Q: The target is an FHA domain-containing protein from Bifidobacterium, with the sequence MPSTLVLGRKPAPQRLQDMVLTVPDHTGTVSRSHARIEITEDGLWITDLGSTNGTRVIDAEGKENVLRPGRRFEVLGKSRIFLGDVECSIIMSIHGRARL

The starting nanobody, numbered sequentially along its chain, is QVQLVESGGGLVQAGGSLRLSCTASGRNLNLYAFAWFRQAPGKEREFLATVVWAVGFTYYMDSVKGRFTISRDKGKNTVYLQMDSLKPEDTAVYYCTAQTLSNPSAVYWGQGTQVTVSS

All structures and binding outcomes here are computed, and none has been measured in an experiment.

What happens with leucine in place of both Ala54 in CDR2 and Ser102 in CDR3?

A: Predicted binding is improved, and this variant becomes the parent sequence. The small original residues only graze the target, whereas Leu54 rests against its Ile39 and Leu102 against its Met19, although binder Pro104 loses contact with target Val20. Longer nonpolar side chains plausibly reach these hydrophobic partners better, but neither mutation can be credited separately.

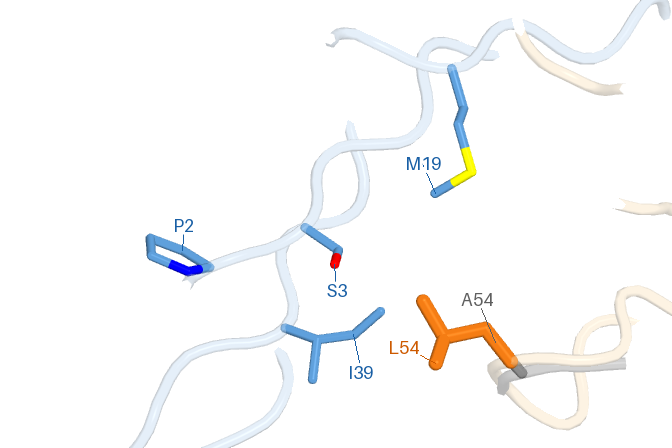
Leucine in place of Ala54 near target Ser3, Met19 and Ile39, with the old side chain gray, the new one orange and target residues blue. The close-ups each come from a single predicted structure, whose polar contacts are dashed; some don't hold up in repeat predictions, and the text doesn't count them.

Q: What about methionine in place of Val52, in CDR2?

A: It is expected to reduce affinity sharply. Both residues lie against target Leu5, so the contacts do not explain the loss. The site may favor a compact side chain over a long, flexible one.

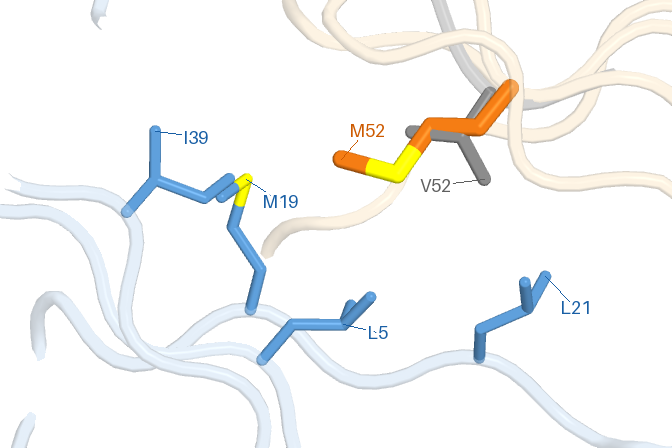
Methionine in place of Val52, with target Leu5, Met19, Leu21 and Ile39.

Q: Suppose tyrosine replaces both Phe57 and Leu101, and phenylalanine replaces Tyr59?

A: The combination is predicted to be severely damaging, and no reliable binding pose emerges. In the parent, CDR2's Phe57 sits among target Leu7, Leu21, Ile37, Cys88 and Ile90, while Tyr59 covers target Val23, Pro24, Val86 and Cys88. CDR3's Leu101 meets target Met19 and Leu21. Burying a hydroxyl in such oily surroundings could be costly, though no single cause is isolated.

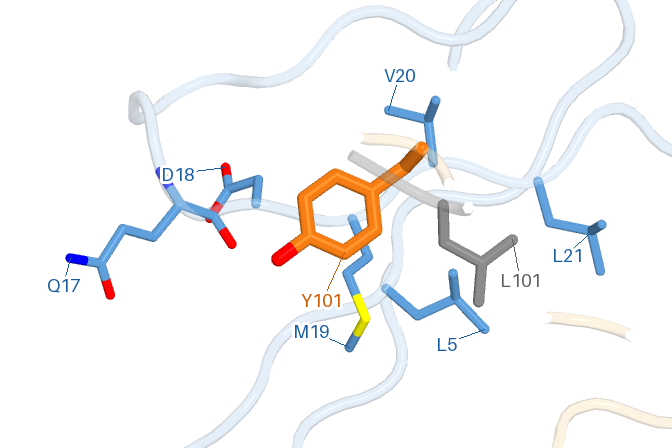
Tyrosine in place of Leu101, overlaid on the parent's pose near target Met19, Val20 and Leu21.

Q: How does the nanobody fare with arginine in place of Leu54, leucine in place of Gly56 and tryptophan in place of Phe57?

A: It underperforms badly in silico, despite new contacts. Arg54 keeps target Ile39 and hydrogen-bonds to Ser3 and the Met1 backbone, Leu56 reaches target Ile91, and binder Asp62 bonds to target His26. However, Trp57 trades target Ile37 for Val23, and the binder's Tyr59 and Leu102 lose target Val23 and Met19, respectively. The larger side chains may disturb the fit.

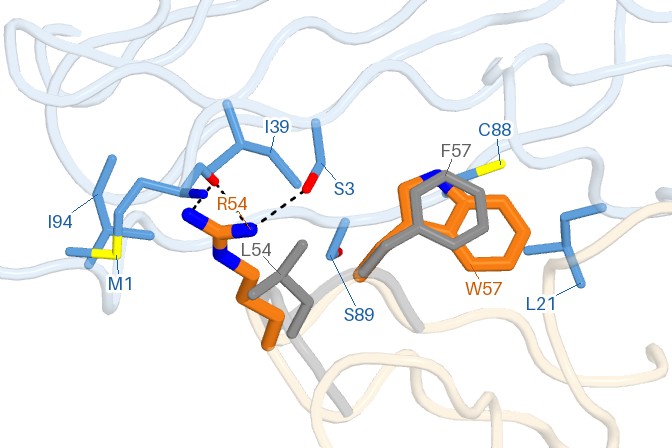
Tryptophan in place of Phe57 and arginine in place of Leu54, with target Met1, Ser3, Leu21, Ile39 and Cys88.

Q: And proline in place of Tyr59, on its own?

A: This is computed to be highly unfavorable, leaving no dependable pose. Proline cannot reproduce the ring's coverage of target Val23, Pro24, Val86 and Cys88, and it may also distort the binder's strand.

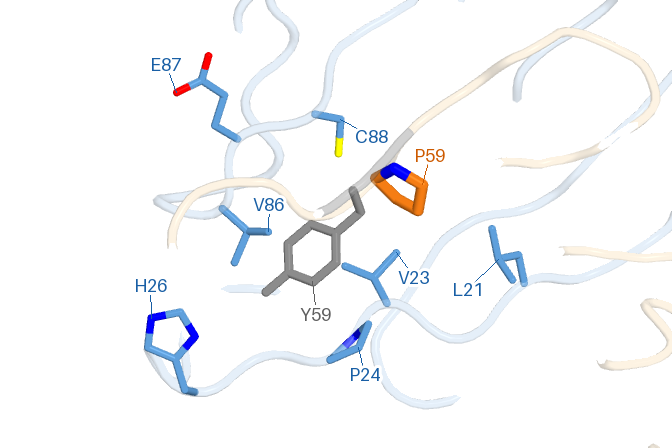
Proline in place of Tyr59, with target Val23, Pro24, Val86 and Cys88.

Q: Within CDR3, what comes of tryptophan in place of Leu101, proline in place of Leu102 and isoleucine in place of Asn103?

A: Predicted binding is greatly reduced, and the nanobody cannot be placed with confidence. The parent's leucines both touch target Met19, and Leu101 forms a backbone hydrogen bond with target Val20, while Asn103 contributes little contact. A bulky ring beside a rigid proline might disrupt that arrangement.

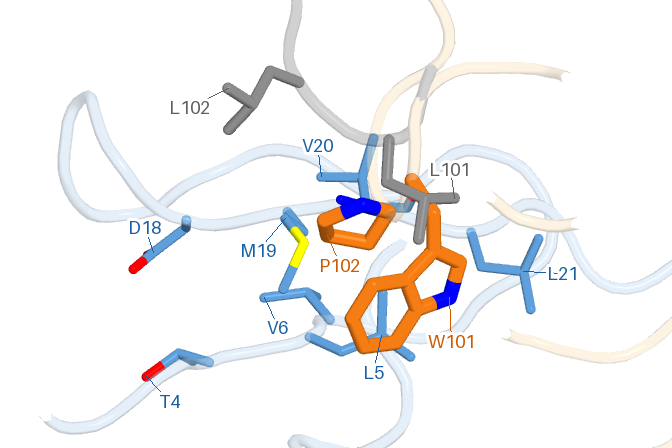
Tryptophan in place of Leu101 and proline in place of Leu102, overlaid on the parent's pose near target Met19, Val20 and Leu21.

Q: What if CDR2 takes phenylalanine in place of Gly56, tyrosine in place of Phe57 and arginine in place of Tyr59?

A: A steep drop in affinity is expected, with no trustworthy pose. Gly56 only skims target Ser89, Ile90 and Ile91, but the parent's Phe57 and Tyr59 cover largely nonpolar surface. A hydroxyl and a charge may suit that surface poorly.

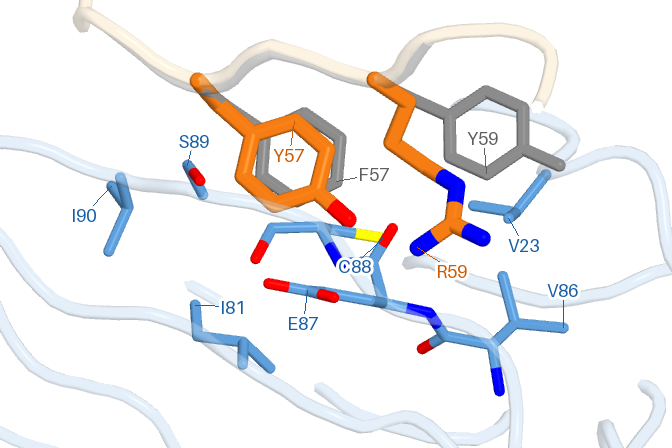
Tyrosine in place of Phe57 and arginine in place of Tyr59, overlaid on the parent's pose near target Val23, Cys88 and Ile90.

Q: How about isoleucine in place of Phe57, with threonine in place of Asn103?

A: The pair is predicted to be very damaging. Ile57 retains target Ile37 and Ile90 but gives up Leu7, Leu21 and Cys88. Binder Val52 picks up target Leu21, while Tyr59 loses target Val23. Thr103, like asparagine, merely brushes target Pro13 and Val20, so position 57 is the likelier cause.

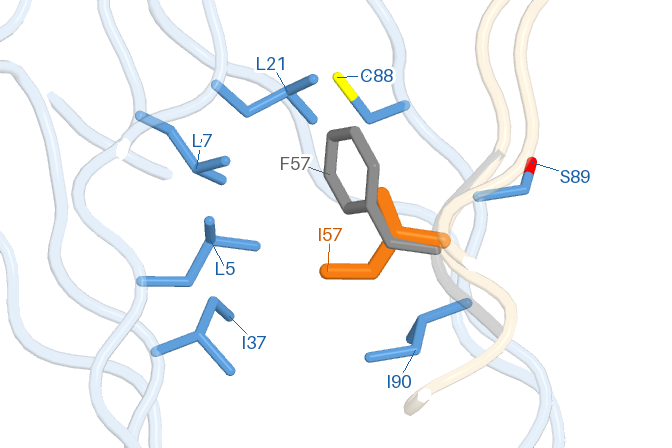
Isoleucine in place of Phe57, with target Leu7, Leu21, Ile37, Cys88 and Ile90.

Q: What follows from asparagine in place of Leu102 and aspartate in place of Asn103?

A: Predicted binding is reduced. Asn102 scarcely reaches target Met19, and Asp103 has no lasting contact with the target. This is consistent with Met19 favoring a nonpolar neighbor, although the added charge could also matter.

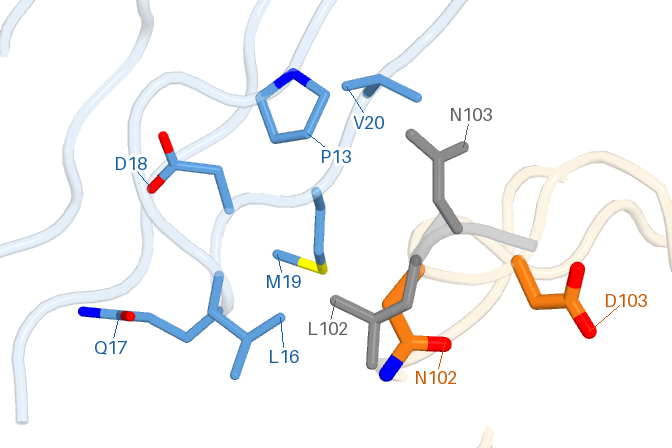
Asparagine in place of Leu102 and aspartate in place of Asn103, with target Pro13, Met19 and Val20.

Q: In CDR1, what does glutamine in place of Leu31 do?

A: It is predicted to be tolerated, with binding essentially unchanged, and is not carried forward. Either residue makes only glancing contact with target Met19, which probably explains the indifference.

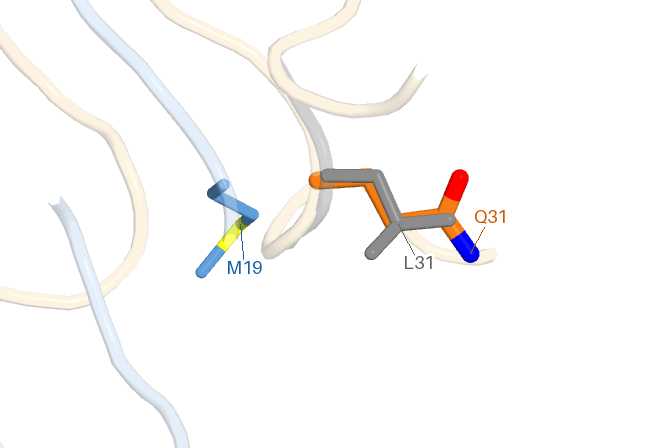
Glutamine in place of Leu31, with target Met19.

Q: What is the effect of isoleucine in place of Leu54, leucine in place of Tyr59 and tyrosine in place of Leu101?

A: This variant underperforms in silico and adopts a different pose. Ile54 leaves target Ile39 and only brushes Met1. Leu59 lies against target Cys88 and Ile90, away from Val23 and Pro24. Tyr101 moves to target Met1 and Gln17, losing the backbone bond to Val20. With the whole binder shifted, individual effects cannot be separated.

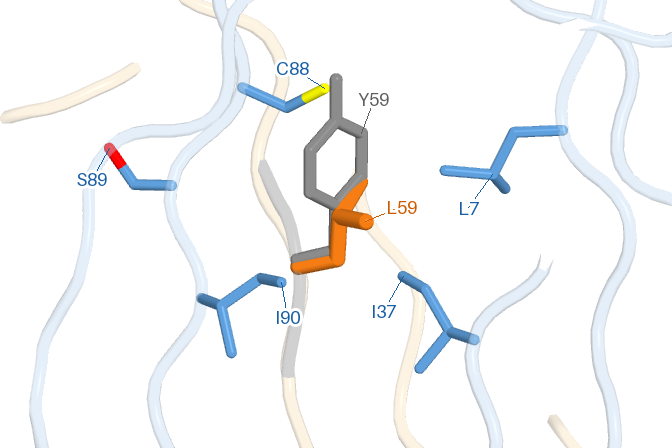
Leucine in place of Tyr59, with the parent overlaid on the new pose near target Leu7, Cys88 and Ile90.

Q: Take valine in place of Ala33, tyrosine in place of Phe57 and lysine in place of Leu101. What happens?

A: Together they are computed to be strongly unfavorable, and no credible pose is found. CDR1's Ala33 lies just within reach of target Leu21, which the parent's Phe57 and Leu101 both contact. Extra bulk, a hydroxyl and a charge around that hydrophobic residue could each be responsible.

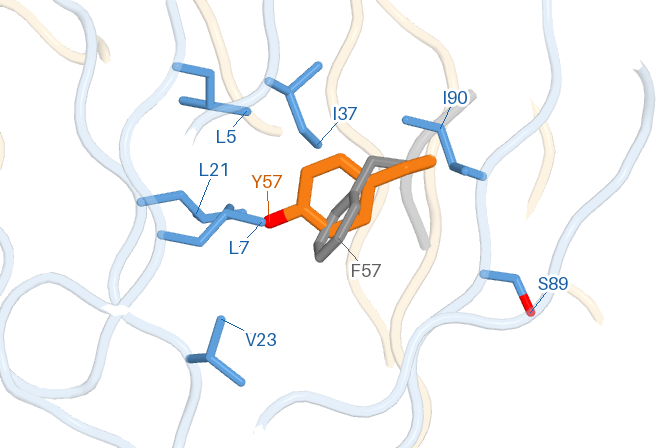
Tyrosine in place of Phe57, overlaid on the parent's pose near target Leu7, Leu21, Ile37 and Ile90.

Q: What about arginine in place of Tyr59 by itself?

A: Predicted binding is drastically reduced, again without a reliable pose. This mutation alone is therefore enough to account for the earlier loss in the variant containing it. As with proline, removing the ring from target Val23, Pro24 and Cys88 appears costly.

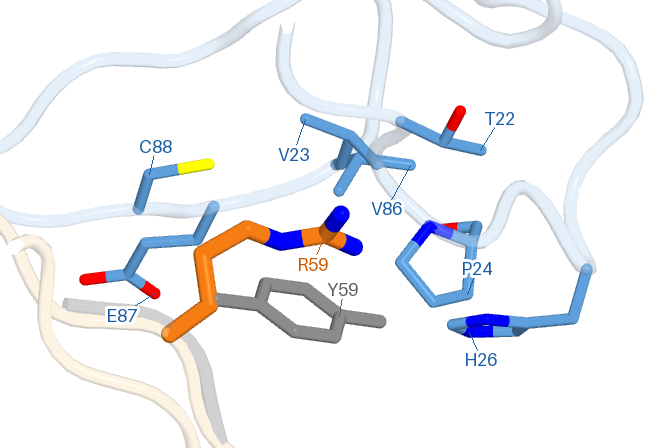
Arginine in place of Tyr59, overlaid on the parent's pose near target Val23, Pro24, Glu87 and Cys88.

Q: And aspartate in place of Gly56?

A: This is expected to enhance affinity, and it joins the parent sequence. Where glycine made only faint contact, Asp56 nestles against target Ile91 and forms a backbone-to-backbone hydrogen bond with it. No salt bridge appears, so the gain probably comes from backbone positioning and closer contact.

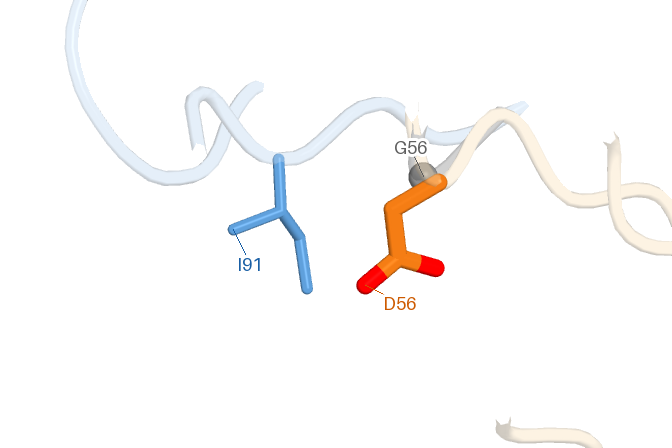
Aspartate in place of Gly56, with target Ile91.

Q: What results from leucine in place of Phe57, asparagine in place of Thr100 and threonine in place of Ala106?

A: The variant outperforms the parent in silico, and all three mutations are kept. Leu57 holds target Leu7 and Ile90 while releasing Leu21, Ile37 and Cys88. Positions 100 and 106 have no stable target contact before or after, yet binder Leu102 gains target Gln17 and Pro104 regains target Val20. CDR3 may settle better, or leucine may fit more comfortably. Since the isoleucine variant also shed contacts and fared far worse, the contacts alone do not explain the gain.

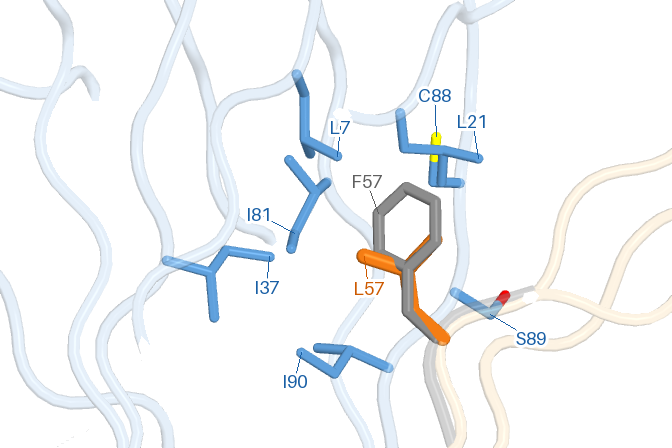
Leucine in place of Phe57, with target Leu7, Leu21, Ile37 and Ile90.

Q: How about phenylalanine in place of Leu54, asparagine in place of Asp56 and glutamine in place of Leu57?

A: These are predicted to be heavily damaging, with no convincing pose. They alter the binder's contacts with target Ile39, Ile91, Leu7 and Ile90 at once. Polar glutamine facing Leu7 and Ile90 is a plausible culprit, as is crowding by phenylalanine.

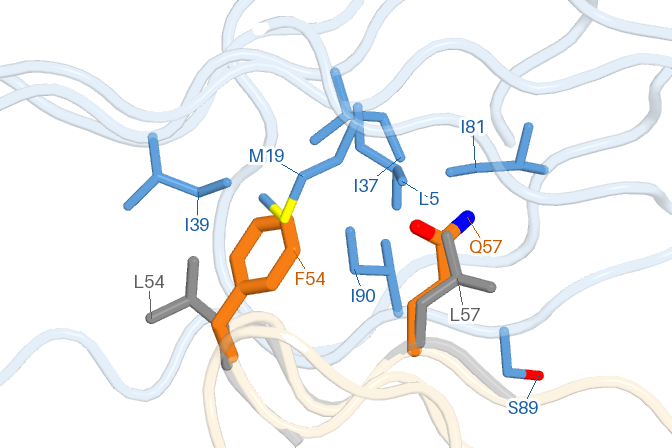
Glutamine in place of Leu57 and phenylalanine in place of Leu54, overlaid on the parent's pose near target Ile37, Ile39 and Ile90.

Q: Which design is best overall?

A: The one carrying Leu54, Asp56, Leu57, Asn100, Leu102 and Thr106, which has a confidently modelled interface and far better predicted binding than the start: QVQLVESGGGLVQAGGSLRLSCTASGRNLNLYAFAWFRQAPGKEREFLATVVWLVDLTYYMDSVKGRFTISRDKGKNTVYLQMDSLKPEDTAVYYCTAQNLLNPSTVYWGQGTQVTVSS

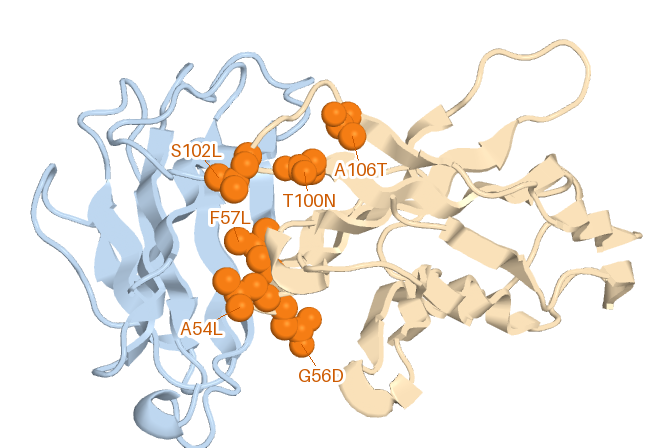
The final complex, with the target pale blue, the binder pale orange and side chains that differ from the start as orange spheres.

Q: What does this target want from a binder?

A: The predictions favor moderately sized nonpolar side chains against its hydrophobic strands. In CDR2, that means Val52 on target Leu5, Leu54 and Val55 on target Ile39, and Leu57 on target Leu7 and Ile90. Tyr59 supplies a ring over target Val23, Pro24 and Cys88, plus a hydrogen bond to the Thr22 backbone. In CDR3, leucines at 101 and 102 cover target Met19.

Backbone hydrogen bonds secure this arrangement, from binder Asp56, Thr58 and Leu101 to target Ile91, Ser89 and Val20, respectively. From the framework, Phe47 meets target Pro24 and Lys65 forms a salt bridge with target Glu87.

The predictions most clearly disfavor methionine at binder position 52 and proline or arginine at 59. Larger or more polar residues at 57 and 101, and asparagine at 102, also look risky, though that evidence comes only from combined mutations.